A binder at this site on the ribosomal processing cysteine protease Prp from Eubacteriales faces a chemically mixed surface. Hydrophobic side chains lie among lysines and carboxylates, and a strand exposes backbone groups that can accept or donate hydrogen bonds. The binder examined here is a 112-residue nanobody.

Target sequence: MINVIIRKDKNGNYSDFSVSGHAGFAQAVNSDKDLVCASVSVLVINTINALEKLTDIGMKVDSDEKKGVIECKFSDIPNESEKVLVDAMVLGISSIESEYGTRFCRLRFEEV

Starting nanobody: EVQLVESGGGLVQAGGSLRLSCVASGISVSTSLLAWYRQPPGNERDWVATILGRSIDYADSVKGRFTVSRDNAKNTLYLQMNSLEPEDTATYYCWDQFRSIWGQGTLVTVSS

Predicted starting complex, target first:
Amino acid sequence: MINVIIRKDKNGNYSDFSVSGHAGFAQAVNSDKDLVCASVSVLVINTINALEKLTDIGMKVDSDEKKGVIECKFSDIPNESEKVLVDAMVLGISSIESEYGTRFCRLRFEEV
Amino acid sequence: EVQLVESGGGLVQAGGSLRLSCVASGISVSTSLLAWYRQPPGNERDWVATILGRSIDYADSVKGRFTVSRDNAKNTLYLQMNSLEPEDTATYYCWDQFRSIWGQGTLVTVSS
Repeated sequence: MINVIIRKDKNGNYSDFSVSGHAGFAQAVNSDKDLVCASVSVLVINTINALEKLTDIGMKVDSDEKKGVIECKFSDIPNESEKVLVDAMVLGISSIESEYGTRFCRLRFEEV
Repeated sequence: EVQLVESGGGLVQAGGSLRLSCVASGISVSTSLLAWYRQPPGNERDWVATILGRSIDYADSVKGRFTVSRDNAKNTLYLQMNSLEPEDTATYYCWDQFRSIWGQGTLVTVSS
């Protein structure tokens, strides 16, 4: 199961996000698990790349390949363009959660 | 044009219950990232709960007492508030993350 945690400040601004749960995805190459893992990974990586290449947001990306964790923390409040990029990622992940069920992907929101 | 209209606020005694409504237009409550926030008199706005797709998350202070639900046919988001305490006194706002739109709020007063 992939866990995606989106954290926001008291004003609803994105603060950070994390993606975890890689162990179950490496096993099933012809199953919904593999499709979910690939889909979430593309959304997350593309969003990180888009933020880095298309915006000036200060951010720190940490990954741990053995734990299957990617964390992205913003050092600035996202502007409108940066917010929209994160919104698009969140919407895409929510669509994957809805299509395959929370057994494979779970999206959660927290306050920092 | 997107609008969020809250209703259902009022005066209630401690221990009581109240259900708030947020009627949406211009968006679908079933596919939008929606949240409840509250602003106690003279204080900062606080996050209450967030819903997107199958994901529903609550602030620790309301978990177990408040429940978010949707009626897609009426395009309405609800906040069921049980076991109300004087600390729950606030103006309650509906928020659409994707459009950055606040409702006008509905006042809840919890008396001892």

All structures and outcomes below are computed, and none is measured. Numbering is sequential along each chain and follows no antibody scheme. Each trial mutates the parent sequence, the best design up to that point, and is compared with it.

Initially, the nanobody's Leu33 (CDR1), Thr50 and Leu52 (CDR2) surround target Phe109, while Ser55 and Asp57 (CDR2) hydrogen-bond to the target strand. In CDR3, Gln97 and Phe98 meet the helix bearing target Lys83 and Asp87.

## Trial 1: positions 55, 57 and 100

S55Y/D57M/S100N is expected to reduce affinity sharply. The parent's Ser55 and Asp57 hydrogen-bond to the backbone of target Leu107 and Phe109, whereas Ser100 (CDR3) is peripheral. The variant cannot be placed reliably. Bulkier side chains may disrupt the bonds to the strand, although no mutation is tested alone.

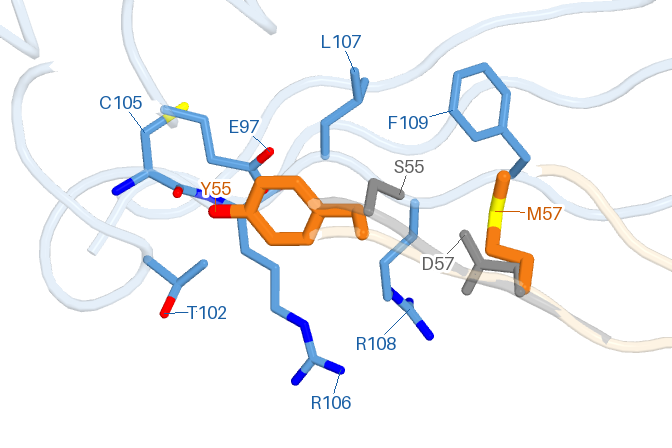
S55Y and D57M overlaid on the parent's pose near target Leu107, Arg108 and Phe109, with old side chains gray, new ones orange and target residues blue. Throughout, dashed lines are the polar contacts of just the one model drawn; the text follows the consensus of the predictions, so the two can differ.

## Trial 2: position 100

S100R is expected to reduce affinity. Ser100 only grazes target Glu80 and Lys83; arginine forms a salt bridge with the former but brings positive charge against the latter. Nanobody Gln97 also trades its hydrogen bond to target Asp87 for one to the Gly12 backbone. These costs may outweigh the salt bridge.

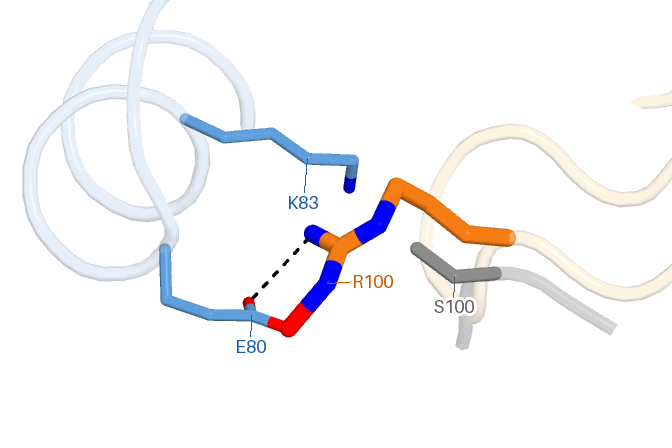
S100R beside target Glu80 and Lys83.

## Trial 3: positions 54, 57 and 97

With R54S/D57M/Q97N, a large loss of affinity is expected. Position 54 (CDR2) remains marginal, and Asn97 keeps the glutamine's hydrogen bonds while adding one to target Tyr14. Met57, however, cannot hydrogen-bond through its side chain to the Phe109 backbone, and nanobody Leu52 and Ser55 lose packing against target Val90 and Leu107. A loosened CDR2 is a plausible cause.

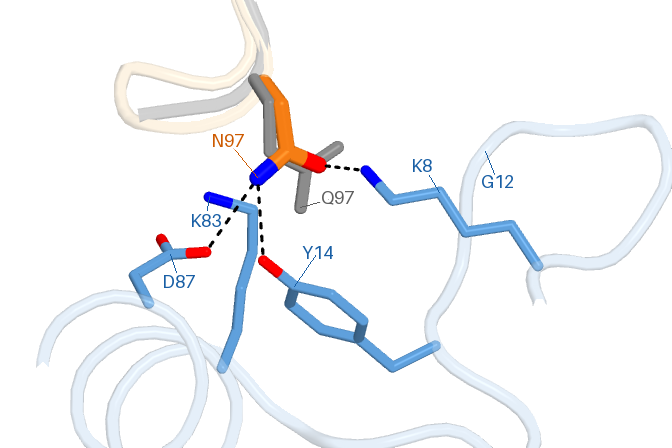
Q97N among target Lys8, Tyr14, Lys83 and Asp87.

## Trial 4: positions 54, 97 and 98

R54H/Q97D/F98Y is expected to reduce affinity greatly. In the parent, Arg54 skims the surface, Gln97 hydrogen-bonds to target Lys8 and Asp87, and Phe98 rests on Asp87 and Leu91. No dependable complex emerges for the variant, so the responsible mutation is unknown.

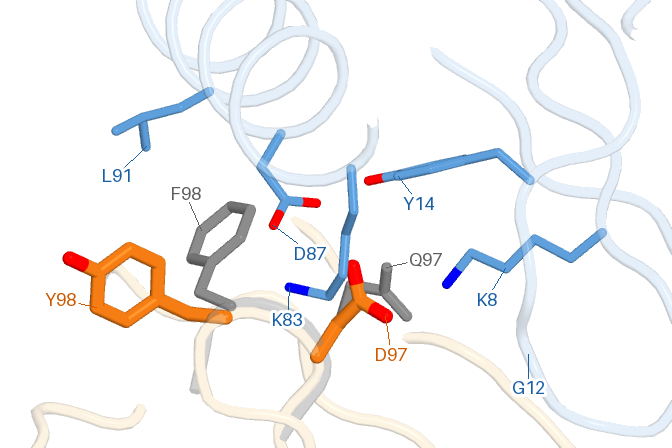
Q97D and F98Y superimposed on the parent's pose near target Lys8, Asp87 and Leu91.

## Trial 5: positions 55 and 97

Affinity is expected to fall steeply with S55M/Q97L. Both mutations remove side chains that hydrogen-bond to the target, Ser55 to the Leu107 backbone and Gln97 to Lys8 and Asp87. The variant's pose is uncertain, but nonpolar replacements would leave these partners unsatisfied.

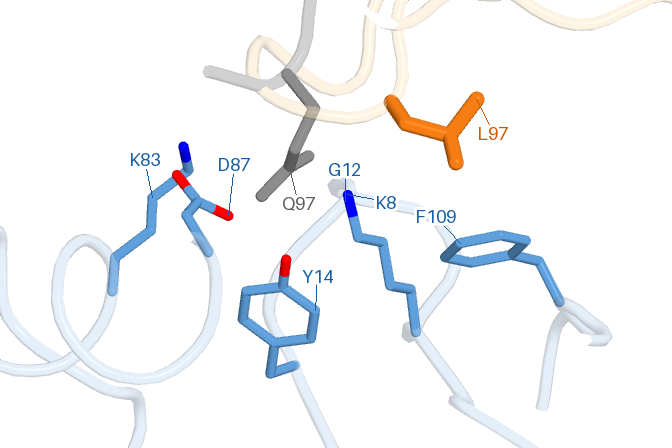
Q97L near target Lys8, Lys83 and Asp87.

## Trial 6: positions 52 and 57

L52I/D57S is expected to enhance affinity and becomes the parent sequence. Ile52 still packs against target Ser94 and Phe109, but no longer Val90. Ser57 preserves the hydrogen bond to the Phe109 backbone and gives up contact with Arg108. Contacts alone do not explain the gain, though a neutral hydroxyl may be cheaper to bury than a carboxylate.

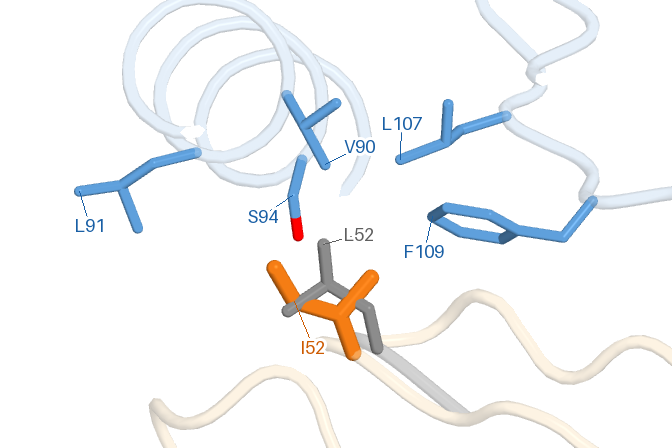
L52I beside target Val90, Ser94 and Phe109.

## Trial 7: positions 31, 33 and 57

For T31I/L33D/S57V, the expectation is much lower affinity. Thr31 (CDR1) merely brushes target Leu91, whereas Leu33 and Ser57 both engage Phe109. The variant finds no reliable pose. Aspartate would put a charge beside the aromatic ring and valine lacks serine's hydroxyl, so either could be responsible.

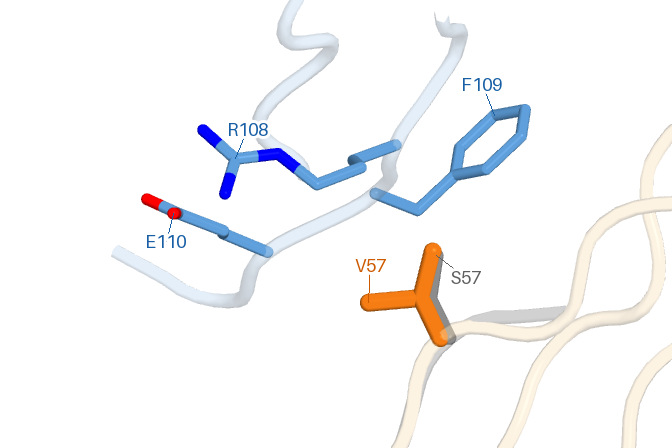
S57V overlaid on the parent's pose beside target Arg108, Phe109 and Glu110.

## Trial 8: positions 28, 54 and 97

S28T/R54T/Q97D is expected to enhance affinity, and all three mutations are carried forward. Position 28 (CDR1) stays out of steady contact. Arg54 lay against target Ser98, whereas Thr54 hydrogen-bonds to Glu97. Asp97 replaces glutamine's side-chain hydrogen bonds with salt bridges to target Lys8 and Lys83, which may offset its proximity to Asp87. Individual contributions are unresolved, but Q97D alone seems unlikely to explain trial 4.

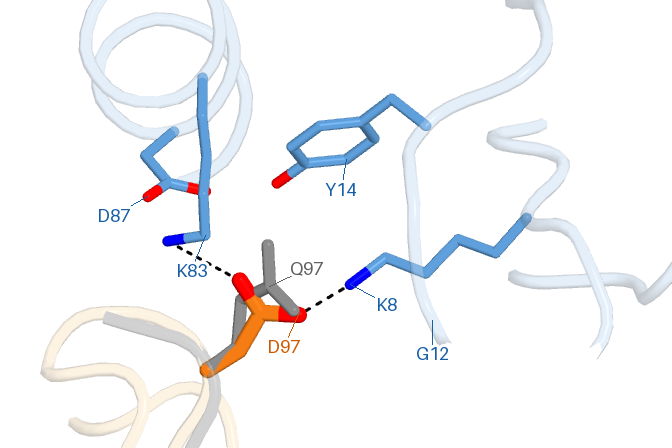
Q97D among target Lys8, Lys83 and Asp87.

## Trial 9: positions 53 and 55

A large reduction in affinity is expected from G53N/S55F. Gly53 (CDR2) makes only glancing contact, while Asn53 hydrogen-bonds to target Ser94 and Ser98. Phe55 spreads over Glu97, Thr102, Arg106 and Leu107 but loses serine's hydrogen bonds to Glu97 and the Leu107 backbone. The added contacts apparently fail to compensate, and replacing glycine may also strain the loop.

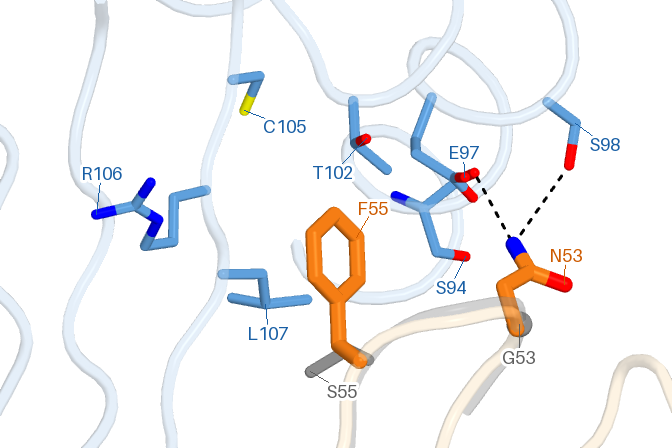
S55F and G53N near target Ser94, Glu97, Ser98 and Leu107.

## Trial 10: positions 56 and 100

I56T/S100T is expected to leave affinity about the same, and the parent is retained. Position 56 (CDR2) makes no lasting contact with either side chain. Thr100 sits more closely against target Lys83 than serine does, without evident benefit.

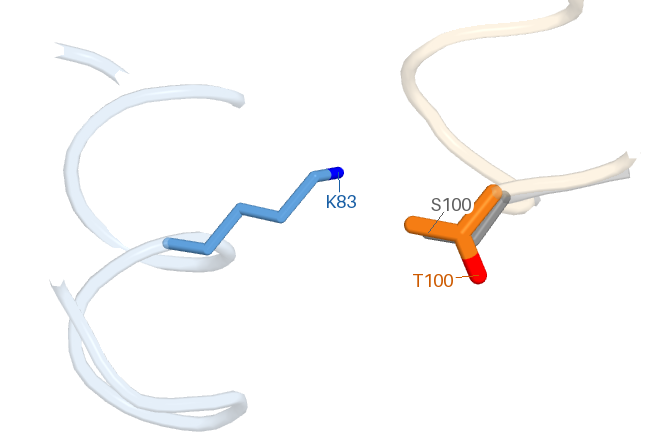
S100T beside target Lys83.

## Trial 11: position 100

S100D is expected to enhance affinity and joins the parent sequence. Serine grazed target Lys83, and aspartate makes no steady contact, although nanobody Trp95 (CDR3) now packs against target Gly12. Longer-range attraction to Lys83 would fit the loss with arginine and the unchanged result with threonine, but a subtle CDR3 adjustment is also possible.

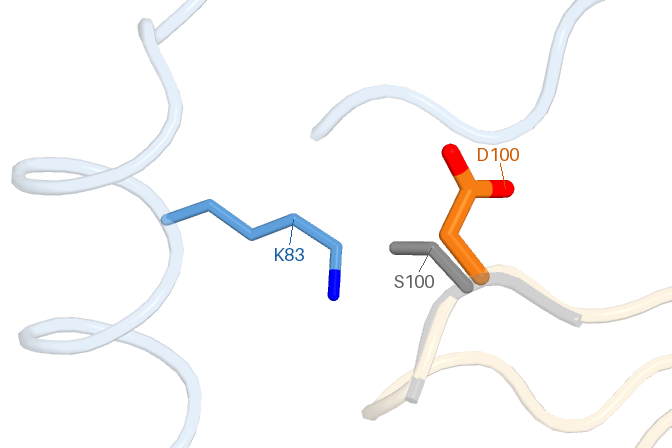
S100D with target Lys83.

## Trial 12: positions 33, 57 and 98

L33N/S57N/F98L is expected to reduce affinity substantially. The mutations alter Leu33 and Ser57, both against target Phe109, and shrink the side chain covering Asp87 and Leu91. The variant's placement is unreliable, so lost hydrophobic packing is only a possible explanation.

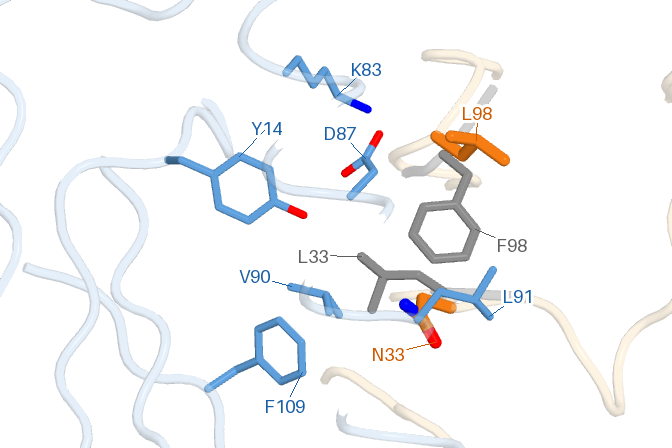
F98L and L33N superimposed on the parent's pose near target Asp87, Leu91 and Phe109.

## Trial 13: position 52

Much weaker affinity is expected for I52S. Isoleucine packs against target Ser94 and Phe109; serine hydrogen-bonds to Ser94 and still touches Phe109, but the nanobody's pose shifts. Since leucine is also accommodated here, this single mutation suggests that the position needs hydrophobic bulk.

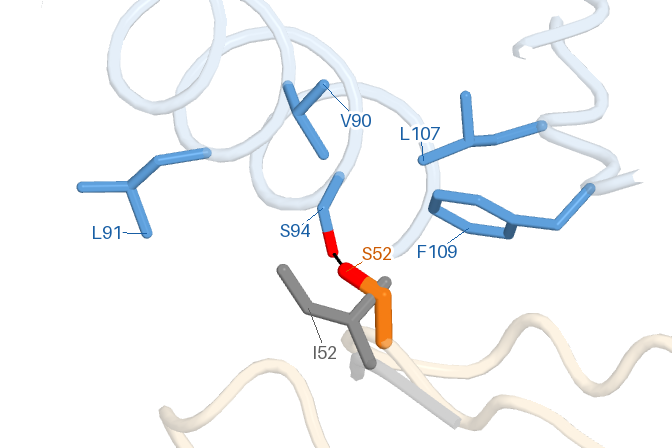
I52S beside target Ser94 and Phe109.

## Trial 14: position 31

T31D is expected to have little effect on affinity and is not adopted. Threonine and aspartate alike scarcely reach target Leu91, which probably explains why the charge is tolerated.

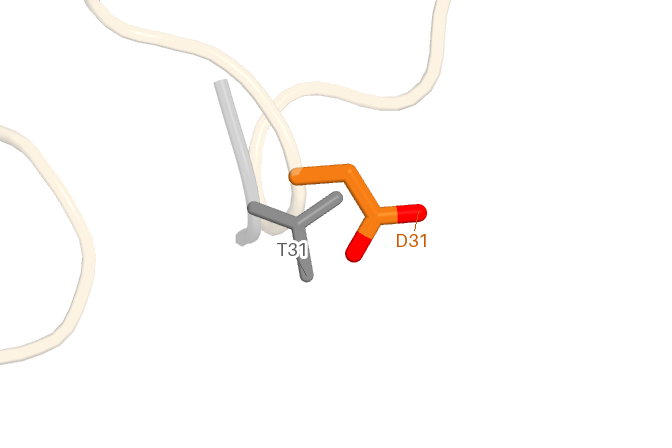
T31D, with no target residue near enough to be drawn.

## Trial 15: positions 33 and 57

L33E/S57D is expected to reduce affinity severely. Both parent residues contact target Phe109, and the variant yields no trustworthy pose. Aspartate at position 57 was accommodated in the starting nanobody, making glutamate in place of hydrophobic Leu33 the likelier cause, though it is not isolated.

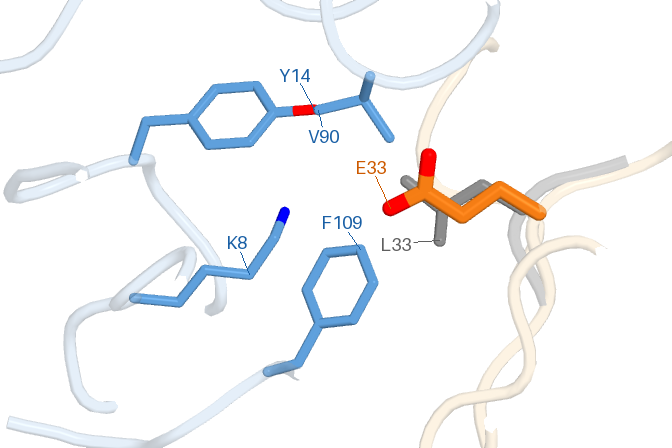
L33E overlaid on the parent's pose near target Lys8, Val90 and Phe109.

## Trial 16: position 50

T50K brings a large expected drop in affinity. Thr50 packs against target Phe109, and with lysine no convincing complex is obtained. A long, charged side chain probably fits poorly against the ring and may be repelled by target Lys8.

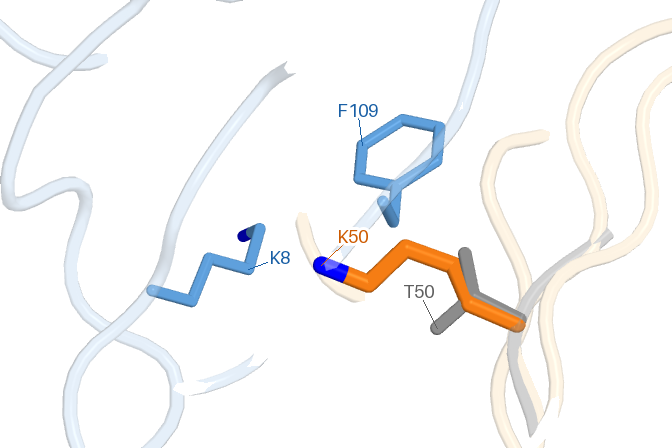
T50K superimposed on the parent's pose near target Lys8 and Phe109.

## Final design and site preferences

The best design is that of trial 11, carrying S28T/L52I/R54T/D57S/Q97D/S100D. Its interface is modelled with confidence, and its predicted affinity is far above that of the starting nanobody.

Final sequence: EVQLVESGGGLVQAGGSLRLSCVASGITVSTSLLAWYRQPPGNERDWVATIIGTSISYADSVKGRFTVSRDNAKNTLYLQMNSLEPEDTATYYCWDDFRDIWGQGTLVTVSS

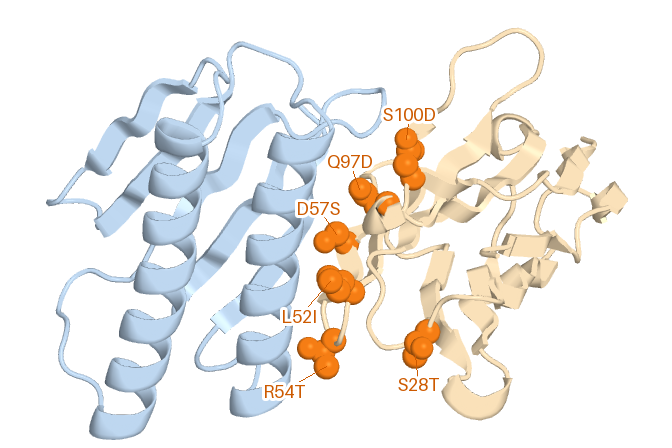
The final complex, with the target pale blue, the nanobody pale orange and side chains that differ from the start as orange spheres.

The predictions favor uncharged packing around target Phe109, supplied by nanobody Leu33, Thr50 and Ile52 together with framework Trp47. Along the strand, they favor small hydrogen-bonding side chains, Ser55 and Ser57, against the backbone of target Leu107 and Phe109, with Thr54 reaching target Glu97 nearby.

Near the target's lysines, the favored design is acidic. Asp97 bridges Lys8 and Lys83, framework Asp46 pairs with Lys10, and Asp100 helps without steady contact. Phe98 covers target Asp87 and Leu91 while its backbone hydrogen-bonds to Lys83. Nanobody positions 31 and 56 appear tolerant.

The clearest things to avoid, each tested alone, are lysine at nanobody position 50, serine at 52 and arginine at 100. Combined mutations also argue, less directly, against polar residues at 33 and against bulky or nonpolar residues at 55 and 57.